# Reading a Binding Site: A Small Helical Protein on a DinB-like Domain

Target, a DinB-like domain-containing protein from Bacteroidota: MTEIEMLSKQTHDTYQWIYNLIDSIPEEKWNETPEVLESNVTWQVGHLIISIYYHSILVVKGHQKDVLKLVPIKKYSDLYTFYSSPRNSTGKFSLRELKNHLDIIVKKSIEIINSLAPEELKNELVPGKVEHPVAKTKFEAIDWNIKHTMWHCGQLASLKRILGNPYQFEIKKVEKM
Binder, the 73-residue starting design: MWKEVYRLGSGLSPKSLKKMIEIVRKILKKAPNVSLSRVRYEIKFAFDLDEDLSIDNAGNLDEILKAIIKALR

Co-folded model of the target and the binder:
């Protein structure tokens, strides 16, 4: 397995975890914001859209005009940051829009990773106005994207548990008196 | 303290400096004890995603961010 094949597989598998988690949480609960987490499913999806664009698309191949025509990246960068208020981002996009934008972003991400020659992985990131805060090479940015995405999948799993969709592998006690 | 912010940030466009102050304010509200390095990361993230924003002429970004944090605390 080449490095590109490995990164592509790990990235794809990570994106499947996003879908497994969000598809298992009822849409009517996506905006519920448990105080203990100070987050909601809508915010997590919006944040993943912008983070996947940044770490696996922008810093690897630059801004993608076809994506920018379909996904309002500036609006996502204003709404779904670490310091945003999840409740304030409620209703800014429909759930259908969020899912469609996520689909566009994850497909472009995989396309870009698969387009790279193995030699390109050691190259510096696309020159920008500021240095990437974590990664120096395209490999490191794509690797960070996998880790960061799974970090948020963990938060989605916590949301799923709190919102009343716990993992249920045994029903041991049906007590009657 | 705002005079120092505007002096240090004079190389930034008004839009970029205003956005930077807004972001730092939101970060401090969410995480009052945040490190400078985390603030810098969030500024870089936001500015790379918005083509209308730039820190190219900022000079010393860390000194600008320190001044903003001090003015907001």
């Amino acid at each position: 397995m080449t490095e590109i094949e490995m990164l592509s597989k790990q990235t794809h598998d990570t994106y499947q975890w996003i879908y497994n988690l969000i598809d298992s949480i009822p849409e009517e609960k996506w905006n519920e914001t448990p105080e203990v987490l100070e987050s909601n499913v809508t915010w997590q999806v919006g944040h993943l859209i912008i983070s996947i664009y940044y770490h696996s698309i922008l810093v690897v191949k630059g801004h993608q005009k076809d994506v920018l025509k379909l996904v309002p990246i500036k609006k996502y960068s204003d709404l779904y940051t670490f310091y945003s208020s999840p409740r304030n981002s409620t209703g800014k996009f429909s759930l259908r829009e969020l899912k469609n934008h996520l689909d566009i972003i994850v497909k472009k991400s995989i396309e870009i990773i698969n387009s790279l020659a193995p030699e390109e992985l050691k190259n510096e990131l696309v020159p920008g106005k500021v240095e990437h805060p974590v990664a120096k090479t395209k490999f490191e940015a794509i690797d960070w994207n996998i880790k960061h995405t799974m970090w948020h999948c963990g938060q989605l799993a916590s949301l799923k548990r709190i919102l009343g969709n716990p993992y249920q592998f045994e029903i041991k006690k049906v007590e009657k008196m | 303290m705002w005079k120092e912010v505007y002096r240090l940030g004079s190389g930034l466009s008004p839009k970029s400096l205003k956005k930077m102050i807004e972001i730092v304010r939101k970060i401090l509200k969410k995480a009052p004890n945040v490190s400078l390095s985390r603030v810098r990361y969030e500024i870089k993230f936001a500015f790379d995603l918005d083509e209308d924003l730039s820190i190219d002429n900022a000079g010393n970004l860390d000194e600008i961010l320190k001044a903003i944090i001090k003015a907001l605390r």

## The site

DinB-like domains are typically bundles of helices, and here the binder lies across helix and loop surfaces alike. Every structure and every verdict on binding below comes from computation, not from an experiment.

The site has three neighborhoods. One is an oily helical patch on the target, with Ile50, Tyr53, Tyr54 and Ile73, which meets the binder's Phe45 and Leu49. The second is a pair of aromatic loop residues, the target's Phe82 and Tyr83, which meets the binder's Ile23, Lys26, Ile27, Lys30, Arg38 and Glu42. The third is a loop around the target's Lys129, Val130 and Pro133, near the binder's Tyr41 and Lys44. Charges sit around the rim: the target's Asp78 pairs with the binder's Lys19, and the target's Lys74 pairs with the binder's Asp50 and Asp52.

Each variant starts from the best design so far and is compared with it. Try to guess each answer before reading on.

## The middle of helix 3

Is a variant with arginine 38 to methionine and aspartate 48 to tryptophan worth synthesizing if the goal is stronger predicted binding? In the binder, Arg38 lies against the target's Phe82, while Asp48 hydrogen-bonds to the target's Tyr54 and also touches Val130. Probably not: binding is predicted to be far weaker, so the starting design stays. The model finds no placement it can trust, which leaves no new contacts to read. A likely factor is that tryptophan is much larger than aspartate and carries no charge, but the two substitutions cannot be separated.

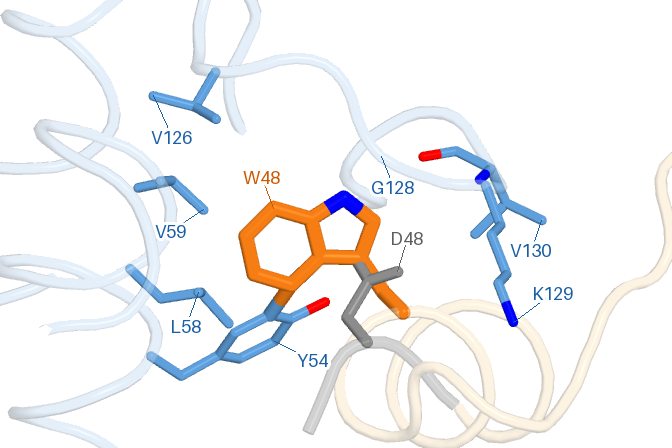
Close-up of aspartate 48 to tryptophan, old side chain gray and new one orange, with target residues including Tyr54, Lys129 and Val130 in blue. Dashes in these pictures mark polar contacts in a single prediction; the text counts only contacts that most of the models share.

If alanine 46 to valine went into the binder, would the complex be more or less stable? Ala46 sits on helix 3 and only grazes the target's Tyr83. More stable, by a plain margin in the prediction, and the valine is carried forward. Val46 makes light contact with the target's Ser77, Thr81 and Tyr83. This is a single substitution, so the predicted gain belongs to it, probably because valine offers a little more oily surface.

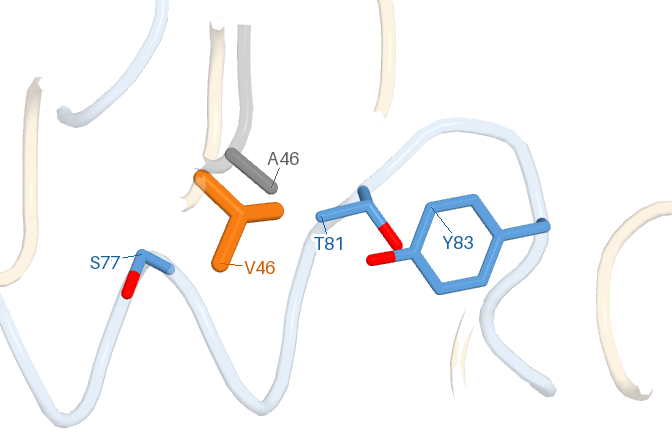
Close-up of alanine 46 to valine, with the target's Ser77, Thr81 and Tyr83.

Would aspartate 48 to serine disrupt binding to the target? Asp48 still hydrogen-bonds to the target's Tyr54, and its backbone now bonds to His63. Yes, badly, according to the prediction, and the best design so far is unchanged. Again the model settles on no reliable pose. Serine is smaller and uncharged, which may weaken the hold here, but without a pose that remains a guess.

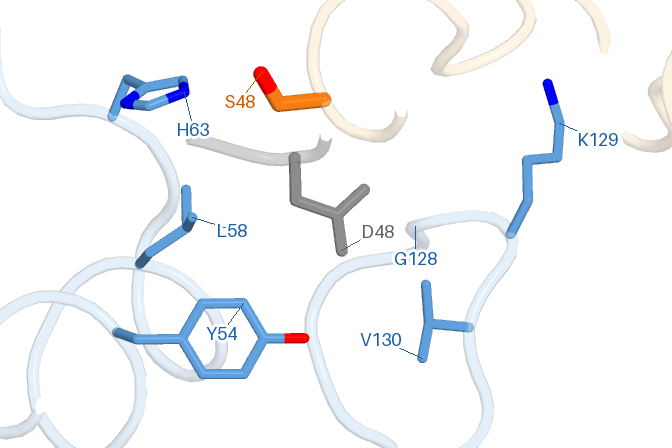
Close-up of aspartate 48 to serine, the variant laid onto the earlier design's pose, with target residues including Tyr54, His63 and Lys129.

## The charged rim

Is it worth making the variant with lysine 19 to arginine and glutamate 51 to tyrosine? Lys19, on helix 2, forms a salt bridge with the target's Asp78; Glu51, in the loop after helix 3, rests on the target's His63. Probably not, since predicted binding looks about the same, and the design is not carried forward. Arg19 keeps the salt bridge, as expected when one positive charge replaces another. Tyr51 finds no lasting contact, though the binder's Tyr41 gains a hydrogen bond to the target's His55.

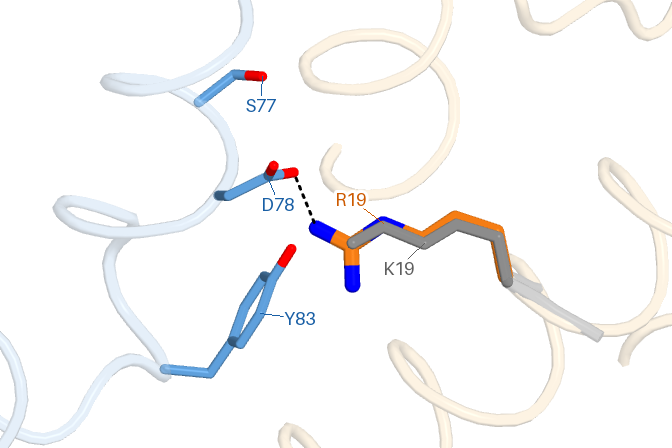
Close-up of lysine 19 to arginine, with the target's Ser77, Asp78 and Tyr83.

With aspartate 50 to arginine and alanine 58 to phenylalanine, would the complex be more or less stable? Asp50 pairs with the target's Lys74 but lies close to Asp78, which has the same negative charge. Ala58, in a loop, makes no lasting contact. More stable, the prediction says plainly, and both substitutions are kept. Arg50 now pairs with Asp78 and packs along Lys74 and Ser77, at the cost of sitting near Lys74's like charge. The new salt bridge may help. Phe58 shows no steady contact of its own, but no variant tests either change alone.

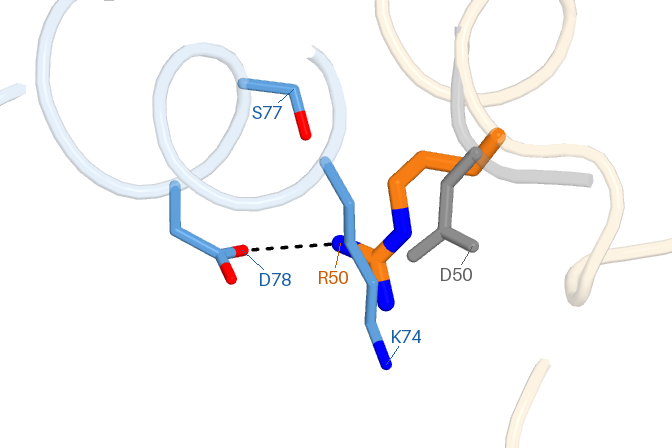
Close-up of aspartate 50 to arginine, with the target's Lys74, Ser77 and Asp78.

## Where helix 3 runs into the loop

Would valine 46 to alanine, aspartate 48 to tryptophan and glutamate 51 to arginine disrupt binding? Val46 lightly touches the target's Ser77, Thr81 and Tyr83. Asp48 bonds to Tyr54 and to the backbone of Lys129, and Glu51 rests on His63. Yes, the predicted loss is large, and the best design so far stands. No dependable pose emerges. The bulk of tryptophan at 48 is a plausible contributor, but three changes were made at once.

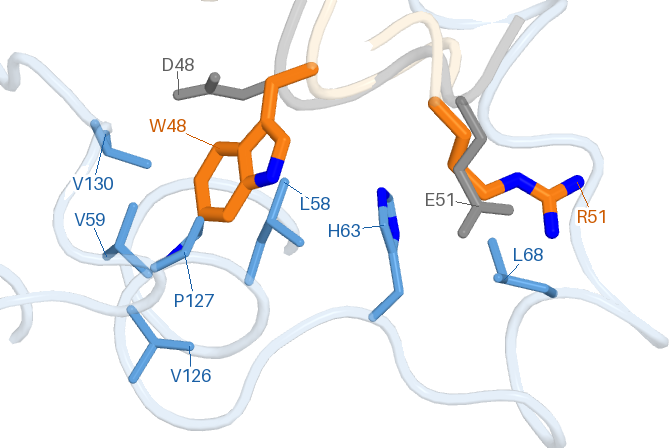
Close-up of aspartate 48 to tryptophan and glutamate 51 to arginine, with target residues including Leu58, His63 and Val130.

Is the variant with lysine 44 to phenylalanine and aspartate 48 to tyrosine worth synthesizing? Lys44 hydrogen-bonds to the backbone of the target's Val130 and lies along Glu131 and His132, next to the region Asp48 holds. Likely not: it is expected to bind far worse, and it is set aside. The pose is too uncertain to show new contacts. Two polar, charged side chains give way to large aromatic ones, which may simply not fit beside this loop.

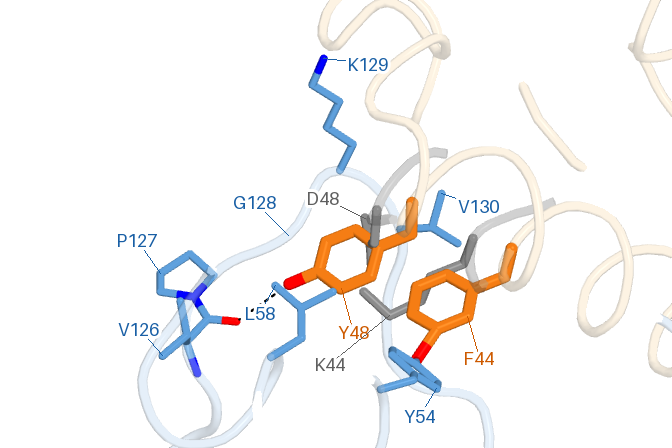
Close-up of aspartate 48 to tyrosine and lysine 44 to phenylalanine, with target residues including Tyr54, Lys129 and Val130.

If isoleucine 23 to valine, aspartate 48 to glutamate and isoleucine 55 to glycine went in together, would the complex be more or less stable? Ile23 packs against the target's Tyr83, Asp48 holds Tyr54 and the Lys129 backbone, and Ile55 covers Lys129. Less stable, the model predicts, and the earlier design remains the reference. Val23 still meets Tyr83. Glu48 touches more of the target, including Leu58 and Val130, but loses its hydrogen bond to Tyr54. Gly55, with no side chain, barely reaches Lys129. Which change costs most is unclear.

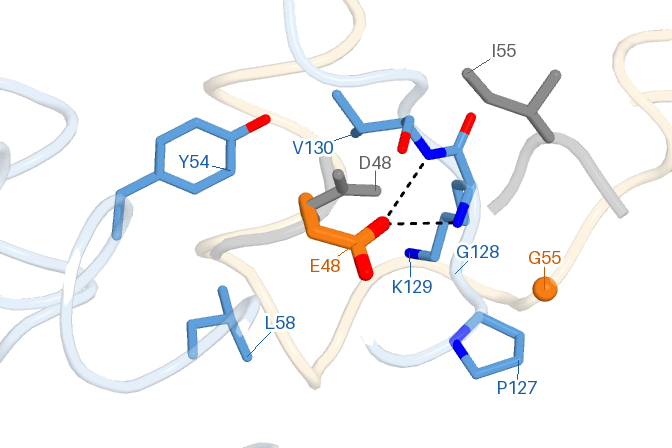
Close-up of aspartate 48 to glutamate and isoleucine 55 to glycine, with target residues including Tyr54, Lys129 and Val130.

Would serine 54 to glycine disrupt binding? Ser54 lies in the loop and just brushes the target's Lys129. Yes, and by a large margin in the prediction, so serine stays. The model offers no trustworthy pose. So slight a contact doesn't explain so large a loss; glycine's extra flexibility might loosen the loop, but that is only an inference.

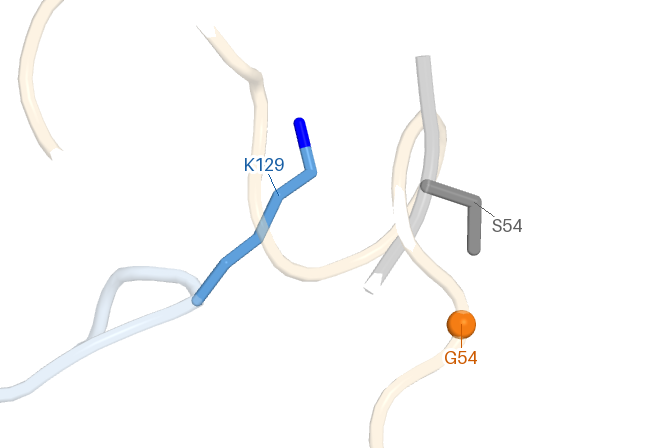
Close-up of serine 54 to glycine, the variant laid onto the earlier design's pose, with the target's Lys129.

## Lysine 44 and the neighboring loop

Is lysine 44 to isoleucine worth making on its own? Lys44 hydrogen-bonds to the Val130 backbone of the target and packs on Val130, Glu131 and His132. Probably not, as predicted binding drops sharply, and lysine is retained. No confident contacts can be read. Isoleucine is branched and oily, and may sit poorly where a slender, charged side chain had been.

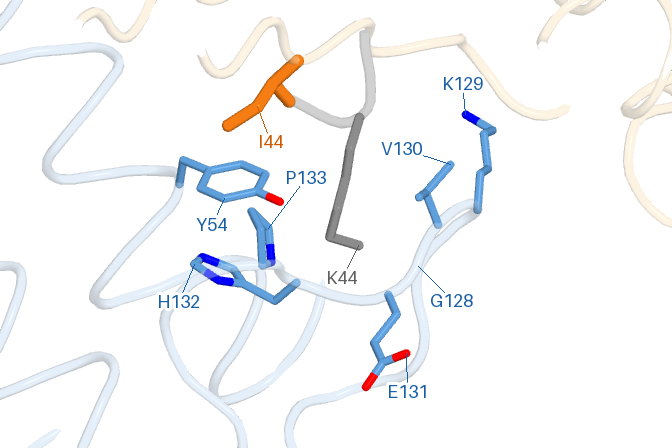
Close-up of lysine 44 to isoleucine, the variant laid onto the earlier design's pose, with target residues including Val130, Glu131 and His132.

With arginine 40 to leucine, aspartate 52 to serine and isoleucine 55 to valine, would the complex be more or less stable? Arg40 packs on the target's Val130, Asp52 pairs with Lys74, and Ile55 lies on Lys129. Much less stable, by the prediction, and nothing is carried forward. Leu40 and Val55 lose steady contact, and Ser52 only grazes Lys74. Serine has no charge with which to pair with that lysine, a likely part of the loss, though not a proven one.

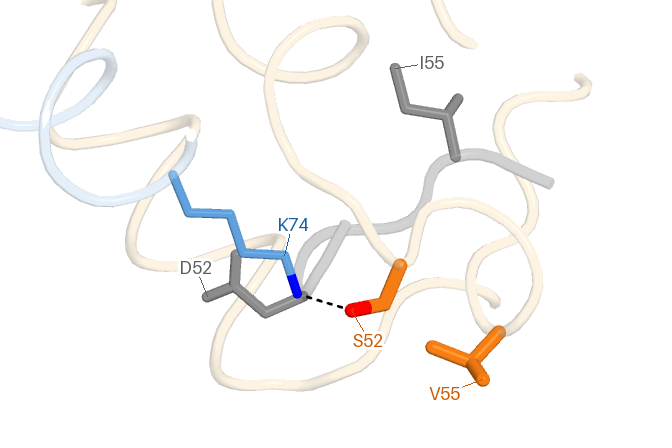
Close-up of isoleucine 55 to valine and aspartate 52 to serine, the old binder laid onto the new pose, with the target's Lys74.

## Helix 2 against the aromatic pair

Would isoleucine 23 to arginine and glutamate 51 to glutamine disrupt binding? Ile23 packs on the target's Tyr83, and Glu51 on His63. Yes, the variant is predicted to bind worse, and the best design so far holds. Arg23 hydrogen-bonds to the target's Thr81 but gives up Tyr83, while Gln51 keeps His63. Trading an oily side chain for a charged one beside an aromatic ring may be the cost, although the binder's Tyr41 also loses its hydrogen bond to His55.

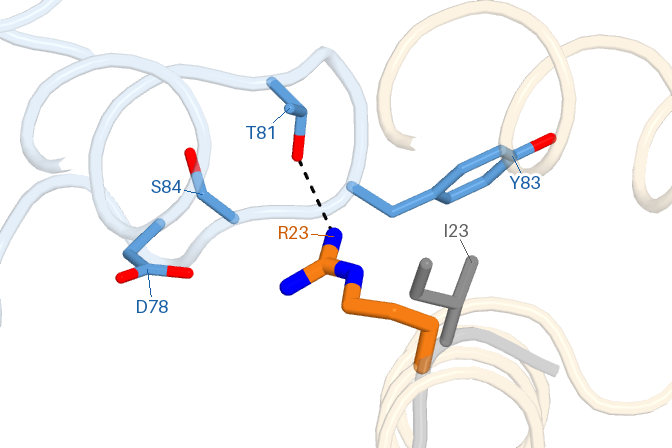
Close-up of isoleucine 23 to arginine, with the target's Asp78, Thr81, Tyr83 and Ser84.

Is it worth synthesizing isoleucine 27 to arginine, phenylalanine 45 to tryptophan and aspartate 52 to glutamate together? Ile27 packs on Tyr83, Phe45 sits on Ile50, Ser51 and Tyr54, and Asp52 pairs with Lys74, all on the target. Likely not: binding is expected to be far weaker, and the variant is dropped. Trp45 keeps its old contacts and adds Thr81 and Phe82, and Glu52 keeps its salt bridge. Arg27 barely touches Phe82 and Tyr83. Placing a charge at that oily spot is one plausible reason, but more contact at position 45 clearly doesn't rescue the design.

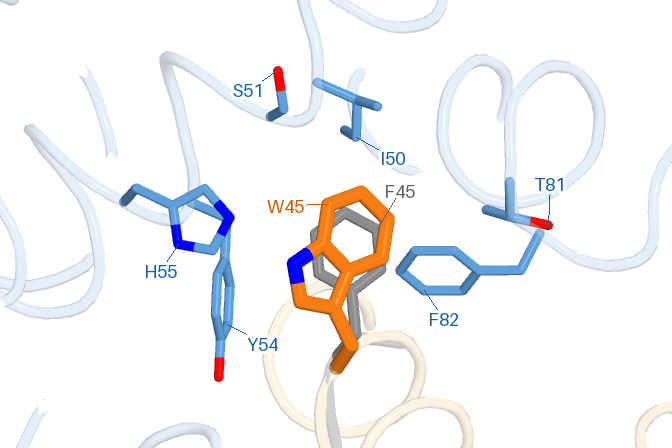
Close-up of phenylalanine 45 to tryptophan, with target residues including Ile50, Tyr54, Thr81 and Phe82.

## Back to the Lys129 loop

If lysine 44 to alanine, aspartate 48 to serine and isoleucine 55 to serine went in together, would the complex be more or less stable? Lys44 bonds to the Val130 backbone, Asp48 to Tyr54 and the Lys129 backbone, and Ile55 packs on Lys129. More stable, the prediction says plainly, and all three are carried forward. Ala44 packs on the target's Val130 and Pro133, Ser48 on Tyr54, and Ser55 on Lys129. The binder's Tyr41 now packs on Val134 and Trp144 and hydrogen-bonds to Trp144. Smaller neighbors may let it settle there. Serine 48 looked very poor by itself, so its value seems to depend on its company.

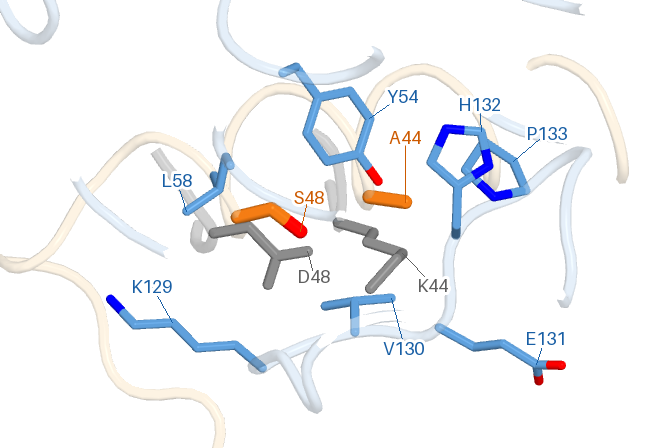
Close-up of lysine 44 to alanine and aspartate 48 to serine, with target residues including Tyr54, Lys129, Val130 and Pro133.

## The Phe82 edge

Would arginine 38 to leucine and glutamate 42 to lysine disrupt binding? Both old side chains pack on the target's Phe82. Yes, severely, in the prediction, so both are kept as they were. Lys42 still reaches Phe82, but Leu38 has no steady contact, perhaps because it is shorter than arginine. The binder's Lys30 also loses its grip on Phe82 and shifts to Tyr83.

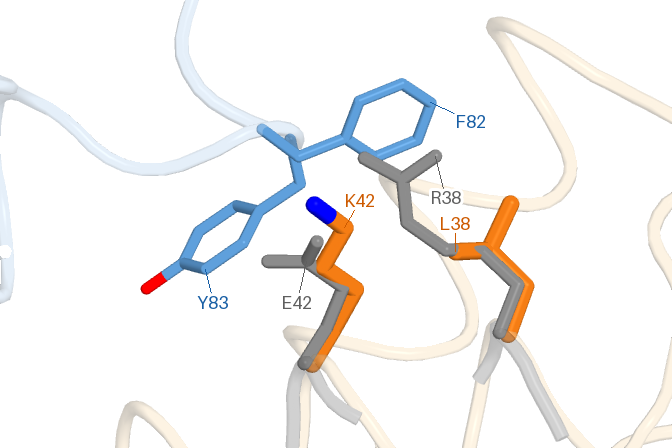
Close-up of glutamate 42 to lysine and arginine 38 to leucine, with the target's Phe82 and Tyr83.

Is a variant with lysine 30 to alanine, glutamate 42 to arginine and leucine 53 to isoleucine worth making? Lys30 hydrogen-bonds to the backbone of Phe82 and packs on that residue, Glu42 also packs there, and Leu53's backbone bonds to the target's Lys129. Probably not, with much weaker binding predicted and no change to the best design so far. Arg42 holds on to Phe82 and Ile53 packs on Lys129, but that backbone bond is gone. Ala30 has no steady contact, likely because it is too short to reach.

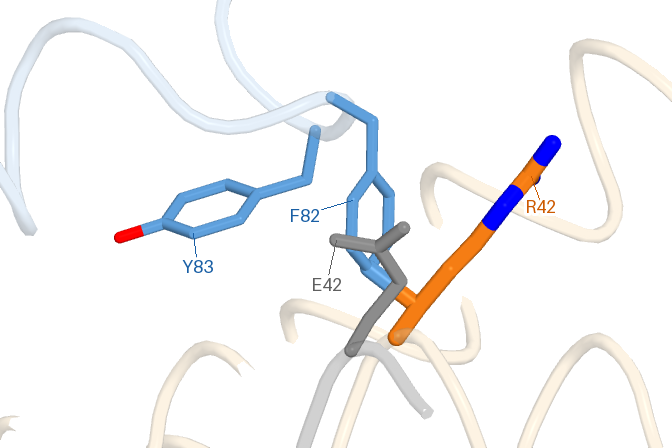
Close-up of glutamate 42 to arginine, with the target's Phe82 and Tyr83.

With arginine 38 to valine and serine 55 to tyrosine, would the complex be more or less stable? Arg38 packs on Phe82 and Ser55 on Lys129. Far less stable, the model predicts, and the variant is not adopted. Val38 turns up against Tyr83 instead, Tyr55 barely meets Lys129, and the binder's Tyr41 no longer packs on Trp144. The larger side chain at 55 may be hard to place, but the contacts can't divide the blame.

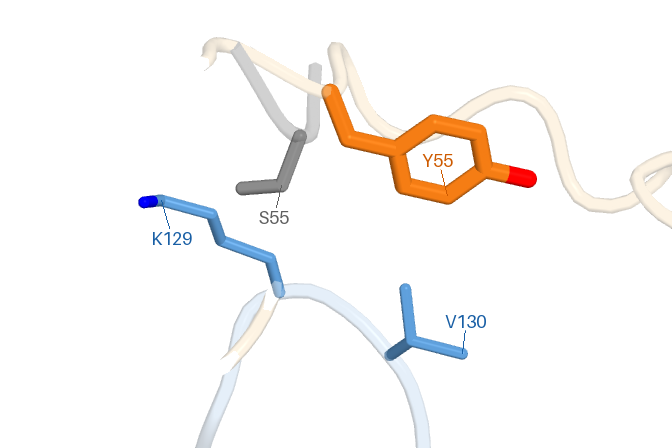
Close-up of serine 55 to tyrosine, with the target's Lys129 and Val130.

## The best design overall

The overall best is the variant that brought in alanine 44, serine 48 and serine 55, on top of valine 46, arginine 50 and phenylalanine 58. It is predicted to bind far better than the starting design, though whether it binds in reality is unknown.

Best design: MWKEVYRLGSGLSPKSLKKMIEIVRKILKKAPNVSLSRVRYEIAFVFSLREDLSSDNFGNLDEILKAIIKALR

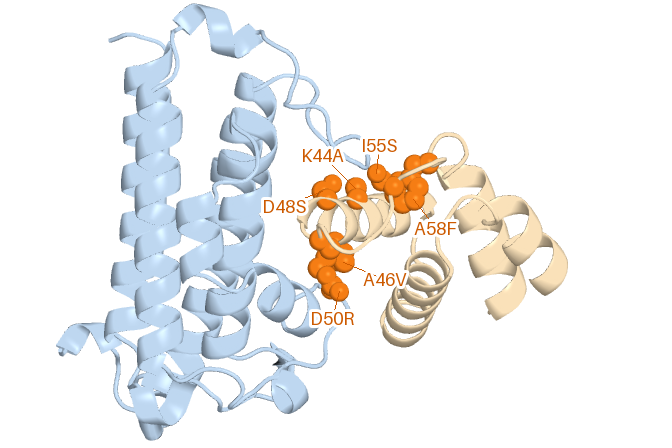
The whole complex, target pale blue and binder pale orange, with the side chains that differ from the start shown as orange spheres.

## What this target wants from a binder

The predictions favor an oily core. Phe45 and Leu49 cover the target's patch around Ile50 and Tyr54, and Ile23 and Ile27 cover Tyr83. Keep these positions oily: the variants that put arginine at 23 or 27 fared worse, though never as the only change. At 46, valine is favored over alanine, the one gain here that a single substitution isolates.

Around Phe82, the predictions favor keeping Lys30, Arg38 and Glu42. Every variant that altered them lost heavily, always alongside other changes.

On the rim, match charges. A positive residue at 19 suits Asp78, with lysine and arginine looking equivalent. Arginine at 50 can reach Asp78 too, and an acid at 52 suits Lys74.

Near the Lys129 loop, small side chains look best: alanine at 44 and serine at 48 and 55, adopted together, with Tyr41 reaching Trp144. Avoid large aromatics at 44, 48 and 55, and isoleucine at 44. Serine at 48 is not safe in every setting, since alone it was predicted to fail. Leave Ser54 in place, even though its contacts do not show why it matters.